# Antibody Fv recognition of a MazF family protein

A protein surface that mixes acidic, basic and nonpolar side chains poses a difficult problem: a partner must cover the nonpolar groups while replacing the water it strips from the polar ones. The site studied here, spread over the loops and strands of a MazF family transcriptional regulator from Pseudonocardiales, was such a surface. Every structure and every outcome described below came from computational prediction, not from measurement.

Target sequence: MRRGEVWRYRSVIEREGRSPLRLILSADSLIASSSVPTVYGAHFADTDPQSLVAVRVGEFGWANLVEIDRPLRSRLIERVGEATTVEMEQIDNALRATFEL

Starting antibody Fv: VH: DVQLQESGPSLVKPSQTLSLTCSVTGDSLTGFYWSWIRKFPGNRLEYMGYVSYDGGTYYNPSLKSRISITRDTSKNQYYLDLNSVTTEDTATYYCANSILSYWGQGTLVTVSA VL: DIVLTQSPATLSVTPGNSVSLSCRASQSVESHLHWYQQKSHESPRLLIKYADTRASGIPSRFRGRGRGTRFRLSINSVETEDFGMYFCQQSYNRPSTFGGGTKLEIK

The predicted pose of the binder on its target:
Amino acid sequence: MRRGEVWRYRSVIEREGRSPLRLILSADSLIASSSVPTVYGAHFADTDPQSLVAVRVGEFGWANLVEIDRPLRSRLIERVGEATTVEMEQIDNALRATFEL
Amino acid sequence: DVQLQESGPSLVKPSQTLSLTCSVTGDSLTGFYWSWIRKFPGNRLEYMGYVSYDGGTYYNPSLKSRISITRDTSKNQYYLDLNSVTTEDTATYYCANSILSYWGQGTLVTVSA
Amino acid sequence: DIVLTQSPATLSVTPGNSVSLSCRASQSVESHLHWYQQKSHESPRLLIKYADTRASGIPSRFRGRGRGTRFRLSINSVETEDFGMYFCQQSYNRPSTFGGGTKLEIK
Repeated sequence: MRRGEVWRYRSVIEREGRSPLRLILSADSLIASSSVPTVYGAHFADTDPQSLVAVRVGEFGWANLVEIDRPLRSRLIERVGEATTVEMEQIDNALRATFEL
Repeated sequence: DVQLQESGPSLVKPSQTLSLTCSVTGDSLTGFYWSWIRKFPGNRLEYMGYVSYDGGTYYNPSLKSRISITRDTSKNQYYLDLNSVTTEDTATYYCANSILSYWGQGTLVTVSA
Repeated sequence: DIVLTQSPATLSVTPGNSVSLSCRASQSVESHLHWYQQKSHESPRLLIKYADTRASGIPSRFRGRGRGTRFRLSINSVETEDFGMYFCQQSYNRPSTFGGGTKLEIK
């Protein structure tokens, strides 16, 4: 698992219309830490949220940086893809805007 | 285990609509993205489009205005409609998950007068 | 659309020998290049995802490498079950596109 990968997430309760995907946002050094059972992930939307902090990632939809959560690693069941370098640059800019950094 | 199966007519006349069904078992349509692909005589593959987990669609621009992909989540089935077909639409049609890790067995559709 | 050019079109090999198949993209696809096998009367089978990662259940004799515009699929010690068509596919830009294929056949 590395920053910028897209993983399939199995929630406790499946809900219609909710994305089964997470974009991994945690730094690789934190992902490598065995003492941390969670990672930071962004939710996807299938329709453009028309937000300055939403970024299109390939065919996976719009990574929405106002919807960040901390999934358990054990619920991230399958790596399904990864963002391009250009897309991750846009994600980084969206994170800076979201957190005013 | 995920399984996909195509069904529909094997022969369609020119100018008609080609309509196919994909039945999915072992996974839910609301759990991922679901695709149609076709293979022409001569081994050329074409990605046709997908339907997403919440019903959004993407269509290959080469097929736009002629293609429609819809779904019925209660039956766990999704559908391909291709309008105004010609003999050039003769192909084997596959359904697959959008990362193309699970494929149906394919169905040959011949467009002939 | 991103054009993928596969070479050679046909590759004849004696079982036990090793081969390498080529896929060239018209522009960079980074690592977003995947390989499929299709035997006669079968559906395509995913072999390699993201240039170098074997799909589940794929034998270790299949190896992928490359980045950008140039990619290769290697098959070490070809077995009789390996004969058939091989396709590359890119998922970098929409629409996703496929190469024209390489036919691997017995010499």

Binder residues are marked HC (heavy chain) or LC (light chain), and unmarked residues belong to the target. Numbering is sequential along each chain and follows no antibody convention. Each variant was built on, and compared with, the best design so far, called the reference. The first reference was the starting Fv, which could not be placed on the target with confidence.

1. HC G56N, in CDR-H2, was predicted to boost binding. The new amide lay against Asp46, in a target loop, and formed a hydrogen bond with it. Asparagine can donate to a carboxylate without bringing a charge of its own, whereas glycine has no side chain to offer. This probably helped to anchor the Fv, although the uncertain starting pose left no earlier contacts for comparison. The variant became the reference.

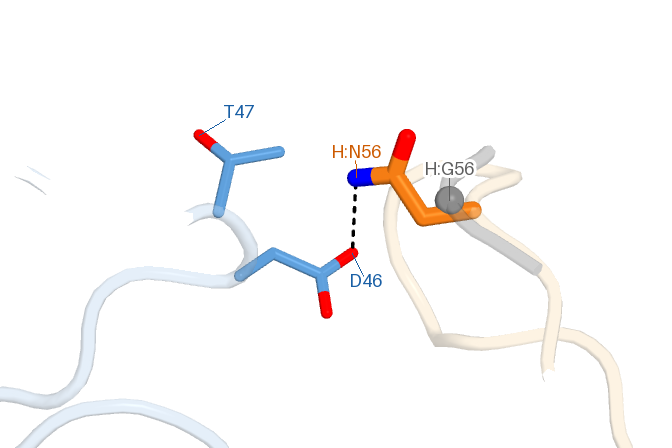
HC G56N beside Asp46 and Thr47, with the old side chain in gray, the new one in orange and target residues in blue, as in all the close-ups. Throughout, dashed lines are the polar contacts of just the one model drawn; some don't hold up in repeat predictions, and the text doesn't count them.

2. A large boost in predicted binding followed HC D54G, in the same loop. HC Asp54 had rested against Gly17 and Asp46, bringing two negative charges together. Glycine removed that charge and bonded to Asp46 through its backbone. HC Tyr53 also gained contact with Gly17 and a hydrogen bond to the Asp46 backbone, while HC Tyr50 gained one to Arg56. Relief of repulsion, along with room for a close backbone approach, was the likely explanation. The substitution was carried forward.

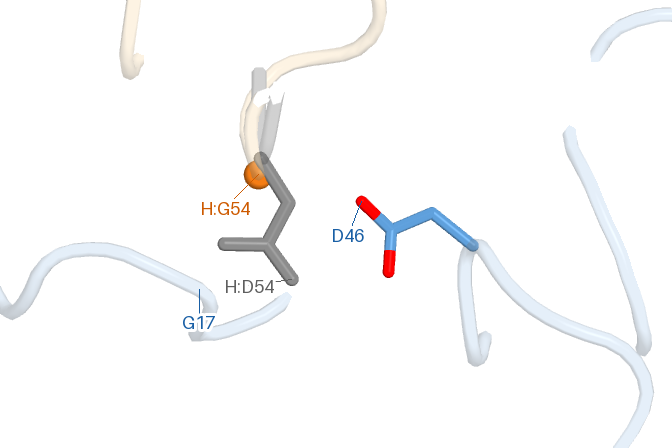
HC D54G shown with Gly17 and Asp46 of the target.

3. LC Y50R, in CDR-L2, was predicted to diminish binding. The tyrosine had covered Gly81 and Glu82 on a target strand and hydrogen-bonded to the Glu82 backbone. Arginine still touched Glu82, but lost that bond and came up against the like charge of Arg79. LC His32 also exchanged its bond to the Glu82 backbone for simple contact. LC Lys49 was no longer near Arg79, yet this apparently did not compensate. The reference was kept.

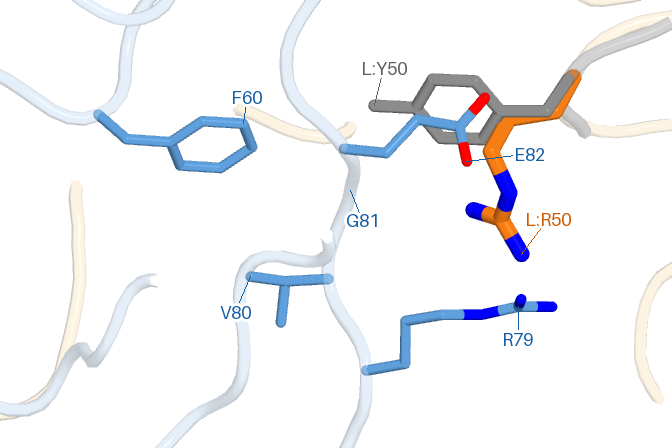
LC Y50R with Phe60 and the target segment from Arg79 to Glu82.

4. With HC Y33H, in CDR-H1, predicted binding was essentially unchanged. Tyrosine had leaned on Phe60 and bonded to its backbone; the smaller imidazole bonded to the backbone of Glu59 instead. HC Phe32 picked up contact with Phe60, and LC Arg94 with Glu59. However, HC Tyr53 lost touch with Gly17 and Arg18 and gave up its bond to the Asp46 backbone. Gains and losses seemed to cancel, and the substitution was not adopted.

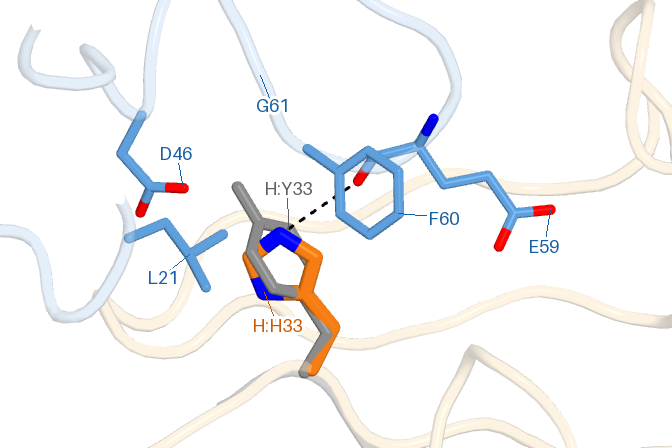
HC Y33H among target residues Leu21, Asp46, Glu59, Phe60 and Gly61.

5. HC S52T, in CDR-H2, made no appreciable difference to predicted binding. Serine and threonine each sat against Asp46 and hydrogen-bonded to it. The shared hydroxyl appeared to be what mattered, with the added methyl group tolerated but finding no new partner. The reference stayed as it was.

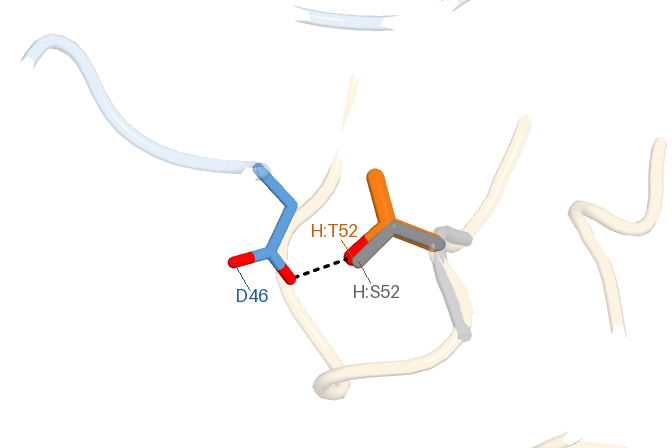
HC S52T next to the target's Asp46.

6. Predicted binding was diminished by HC F32Y, in CDR-H1. Phenylalanine had nestled against Arg8, Leu21 and Val80, all on target strands. Tyrosine kept Arg8 and hydrogen-bonded to Glu78, but left the two aliphatic residues. HC Tyr53 traded its bonds to the backbones of Phe44 and Asp46 for one to Ser19, and minor gains at HC Asn56 and LC His32 did not offset the changes. The hydroxyl may have drawn the ring away from a nonpolar patch that suited it better. Phenylalanine was retained.

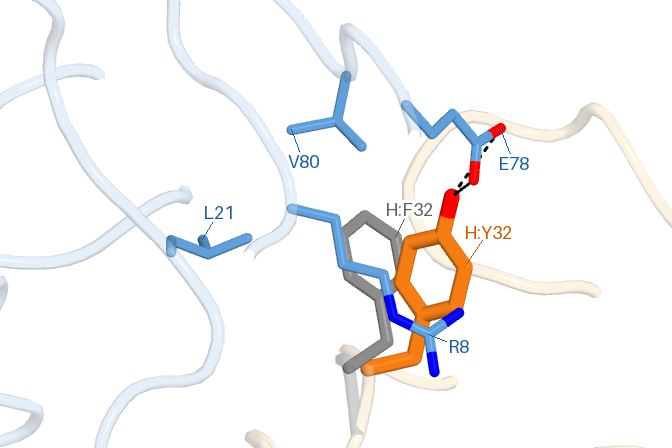
HC F32Y with target residues Arg8, Leu21, Glu78 and Val80.

7. HC G54A was predicted to diminish binding. Alanine only grazed Gly17 and Asp46, and the backbone hydrogen bond that glycine had made to Asp46 disappeared. So did the bond from HC Tyr53 to the Asp46 backbone, although HC Thr30 gained contact with Glu16. Since alanine is neutral, the advantage of glycine over the original aspartate probably went beyond charge: even a methyl group seemed to hinder the loop's approach or its preferred conformation. Glycine stayed.

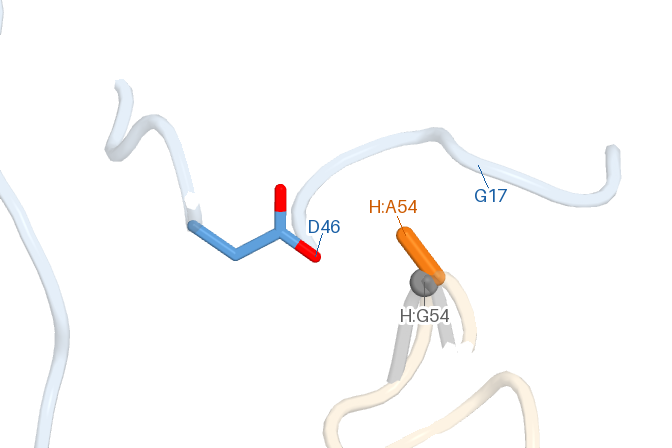
HC G54A near Gly17 and Asp46 of the target.

8. HC S101R, in CDR-H3, left predicted binding about where it had been. Neither serine nor arginine made persistent contact with the target, so the added charge had no evident partner. Elsewhere, LC Arg94 gained contact with Glu59 and HC Tyr53 lost contact with Gly17. The substitution was not kept.

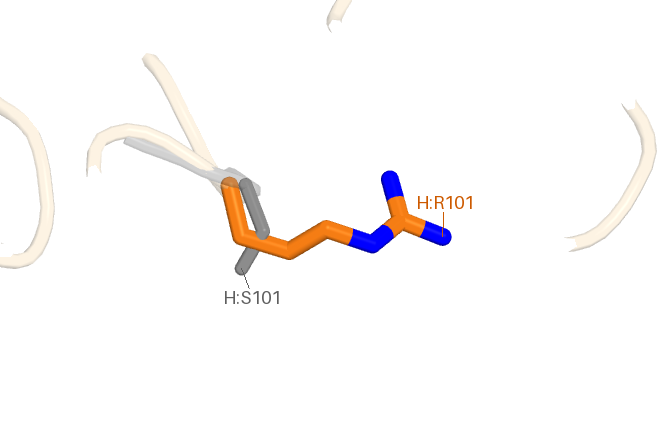
HC S101R, with no target residue close enough to be drawn.

9. The pair HC S52T/LC R94L was predicted to boost binding. HC Thr52 preserved the serine's interactions with Asp46. In CDR-L3, LC Arg94 had stood near the like charge of Arg56, whereas leucine was neutral and rested against Glu59. HC Tyr33 gained contact with Leu21, and HC Tyr50 a hydrogen bond to the Glu59 backbone. Because HC S52T alone had made no difference on the same reference, the benefit most likely came from removing the LC charge, though cooperation between the two was not excluded. Both substitutions entered the reference.

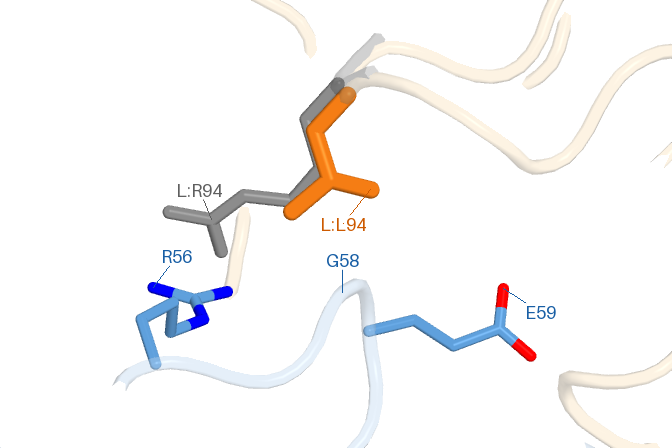
LC R94L with target residues Arg56, Gly58 and Glu59.

10. On this new background, LC Y50R was again predicted to diminish binding. As before, arginine gave up the contact with Gly81 and the bond to the Glu82 backbone, and lay against Arg79 and Glu82, while LC Lys49 ceased to be near Arg79. The repetition suggested a local mismatch, in which a neighboring glutamate could not make up for the lost tyrosine interactions and the adjacent positive charge. Tyrosine remained.

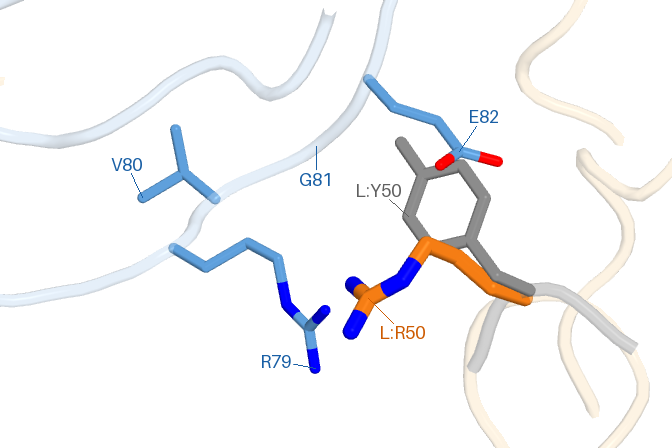
LC Y50R beside Arg79, Val80, Gly81 and Glu82 of the target.

11. HC I99P, in CDR-H3, was predicted to diminish binding sharply. Isoleucine had spanned Phe60 and Val80, but proline reached only Val80. HC Phe32 lost Leu21 and Val80 and met Glu78 instead, and HC Tyr33 also lost Leu21; HC Tyr53 gained a bond to Ser19. Proline's short ring and constrained backbone probably disrupted a hydrophobic cluster shared by CDR-H1 and CDR-H3. The variant was set aside.

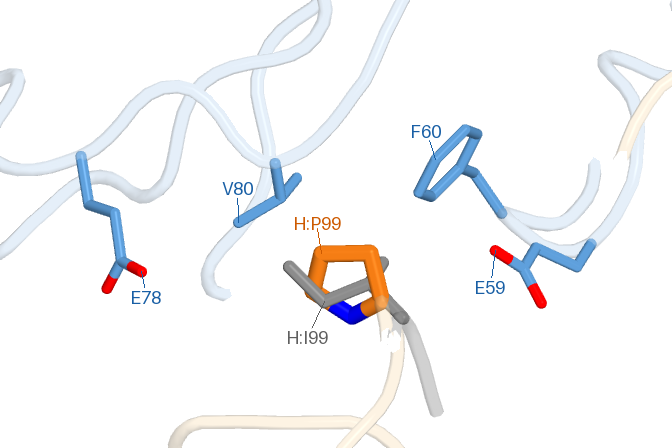
HC I99P with target residues Glu59, Phe60, Glu78 and Val80.

12. Predicted binding was greatly diminished by HC N56D. Asparagine had touched Asp46 and Thr47 and hydrogen-bonded to Asp46; with aspartate, no reliable pose emerged. The two side chains are nearly identical in shape, so the probable cause was the replacement of a hydrogen-bond donor by a negative charge facing another carboxylate. Asparagine was kept.

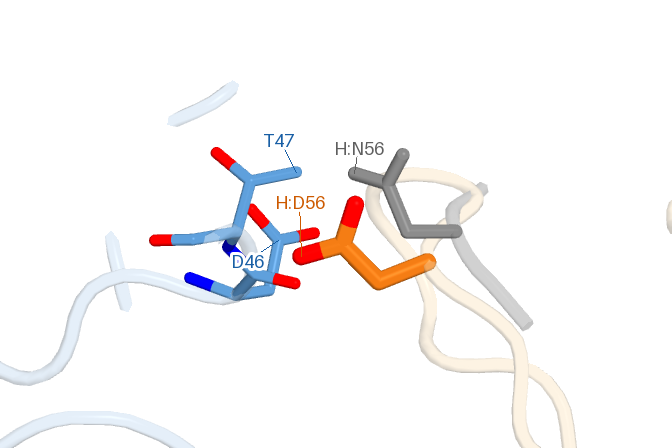
HC N56D laid onto the earlier design's pose, with Asp46 and Thr47 of the target.

13. LC H32Y, in CDR-L1, was predicted to diminish binding substantially. Histidine had rested on Thr84. Tyrosine kept that contact, added Glu82, and hydrogen-bonded to the backbones of Glu82, Ala83 and Thr84, so its own interactions did not explain the result. Across the interface, however, HC Tyr50 lost its bonds to Arg56 and the Glu59 backbone, and HC Tyr33 lost Leu21. The larger ring may have shifted the whole Fv at the expense of the HC. Histidine was retained.

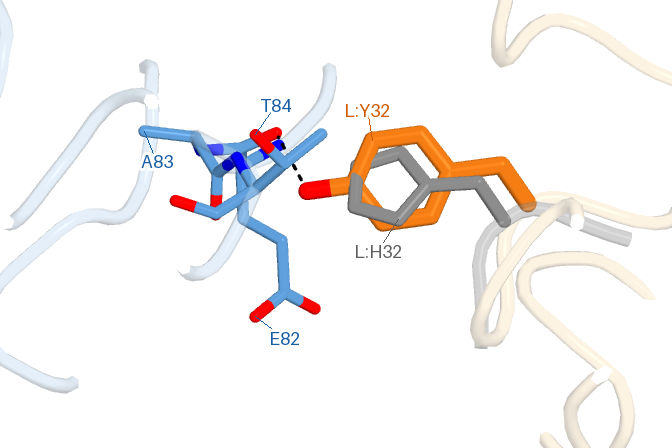
LC H32Y alongside Glu82, Ala83 and Thr84 of the target.

14. A steep fall in predicted binding accompanied HC Y53R, in CDR-H2. Tyrosine had lain against Arg18, Ser19, Pro20 and Asp46 and bonded to the backbones of Phe44 and Asp46, bridging two target loops. The arginine variant could not be positioned with confidence. Although Asp46 was a possible salt-bridge partner, a flexible cation near Arg18 was presumably a poor replacement for a flat ring with a well-placed hydroxyl. The reference was unchanged.

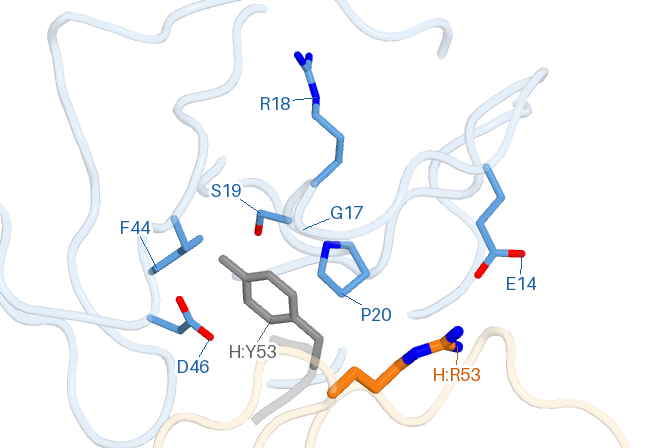
HC Y53R laid onto the earlier design's pose, with target residues Glu14, Gly17 to Pro20, Phe44 and Asp46.

15. LC L94K was predicted to diminish binding. Like leucine, lysine touched Glu59, but it also met Arg56 and restored a positive charge beside it. HC Tyr50 lost its bonds to Arg56 and the Glu59 backbone, and HC Tyr33 lost Leu21. Together with the earlier arginine, this suggested that a cation here cost more near Arg56 than it earned from Glu59. Leucine stayed.

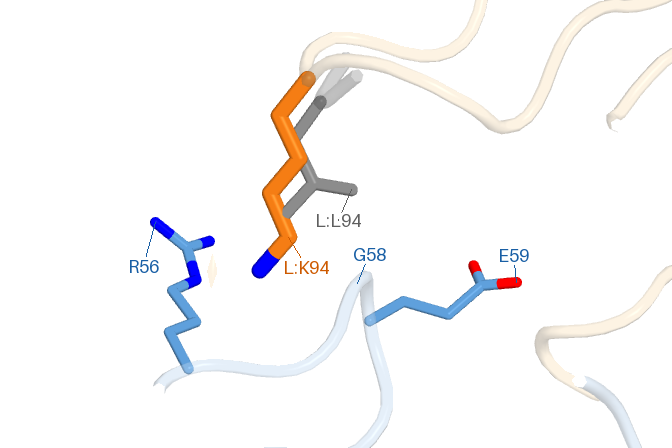
LC L94K with Arg56, Gly58 and Glu59 of the target.

16. HC Y33H, now in the presence of HC Thr52 and LC Leu94, was predicted to boost binding. Histidine gave up the tyrosine's contact with Leu21 and again bonded to the backbone of Glu59 in place of that of Phe60. This time it stayed against Phe60, and CDR-H3 gained hydrogen bonds to Glu59 from HC Ser98 and the backbone of HC Ile99. The smaller ring may have let these groups gather around the glutamate. A substitution that had been neutral earlier thus depended on its background, and it joined the reference.

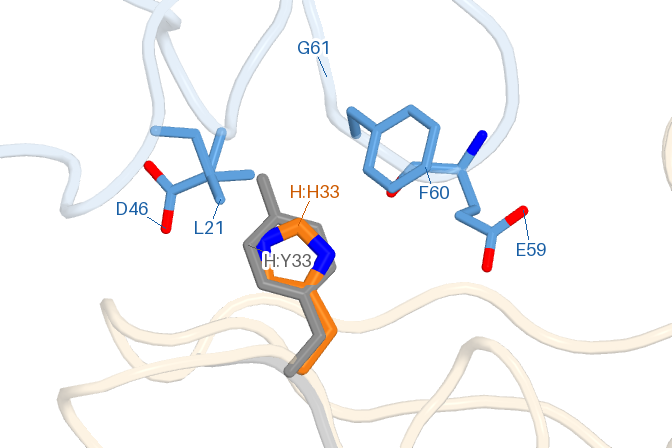
HC Y33H with Leu21, Asp46, Glu59, Phe60 and Gly61 of the target.

17. HC Y53M/LC L94D was predicted to diminish binding severely. In the reference, HC Tyr53 had contacted Arg18, Ser19, Pro20 and Asp46 and bonded to the Phe44 backbone, while LC Leu94 merely brushed Arg56, Gly58 and Glu59. The variant gave no dependable pose. Methionine lacked both ring and hydroxyl, and aspartate might have been repelled by Glu59, but neither substitution was tested alone, so the loss could not be assigned. Neither was adopted.

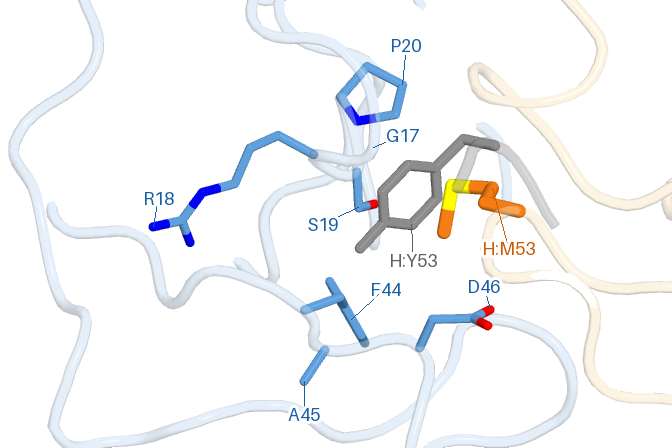
HC Y53M with target residues Gly17 to Pro20 and Phe44 to Asp46.

The best design overall was variant 16, which carried HC Y33H/S52T/D54G/G56N and LC R94L. Its interface was modelled with confidence, and its predicted binding far exceeded that of the starting Fv.

Final antibody Fv: VH: DVQLQESGPSLVKPSQTLSLTCSVTGDSLTGFHWSWIRKFPGNRLEYMGYVTYGGNTYYNPSLKSRISITRDTSKNQYYLDLNSVTTEDTATYYCANSILSYWGQGTLVTVSA VL: DIVLTQSPATLSVTPGNSVSLSCRASQSVESHLHWYQQKSHESPRLLIKYADTRASGIPSRFRGRGRGTRFRLSINSVETEDFGMYFCQQSYNLPSTFGGGTKLEIK

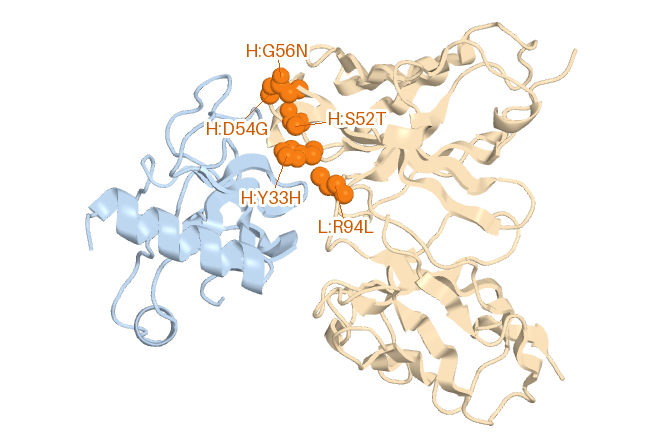
The whole final complex, with the target in pale blue, the binder in pale orange and side chains that differ from the start as orange spheres.

The predictions favored a binder that surrounded Asp46 with neutral hydrogen-bond donors from CDR-H2: a hydroxyl at HC 52, a glycine backbone at HC 54 and an amide at HC 56, with tyrosine at HC 53 bridging the adjacent target loops. They also favored nonpolar cover for Leu21, Phe60 and Val80, supplied by HC Phe32 and HC Ile99. Around Glu59, the preferred arrangement combined HC His33 with a neutral leucine at LC 94, supported by bonds from HC Tyr50, HC Ser98 and the HC Ile99 backbone. LC Tyr50 and LC His32 suited the stretch from Gly81 to Thr84. A salt bridge from HC Asp27 to Arg8, and contacts from LC Glu30 and LC Tyr92 around Thr84, extended the modelled interface but were not tested by substitution.

The predictions disfavored acids at HC 54 and HC 56, near Asp46, and cations at LC 50 and LC 94, near Arg79 and Arg56, even with a target glutamate close by. They also argued against even a methyl side chain at HC 54, arginine at HC 53 and proline at HC 99. Finally, they disfavored tyrosine at HC 32 or LC 32, where new hydrogen bonds came with the loss of established contacts.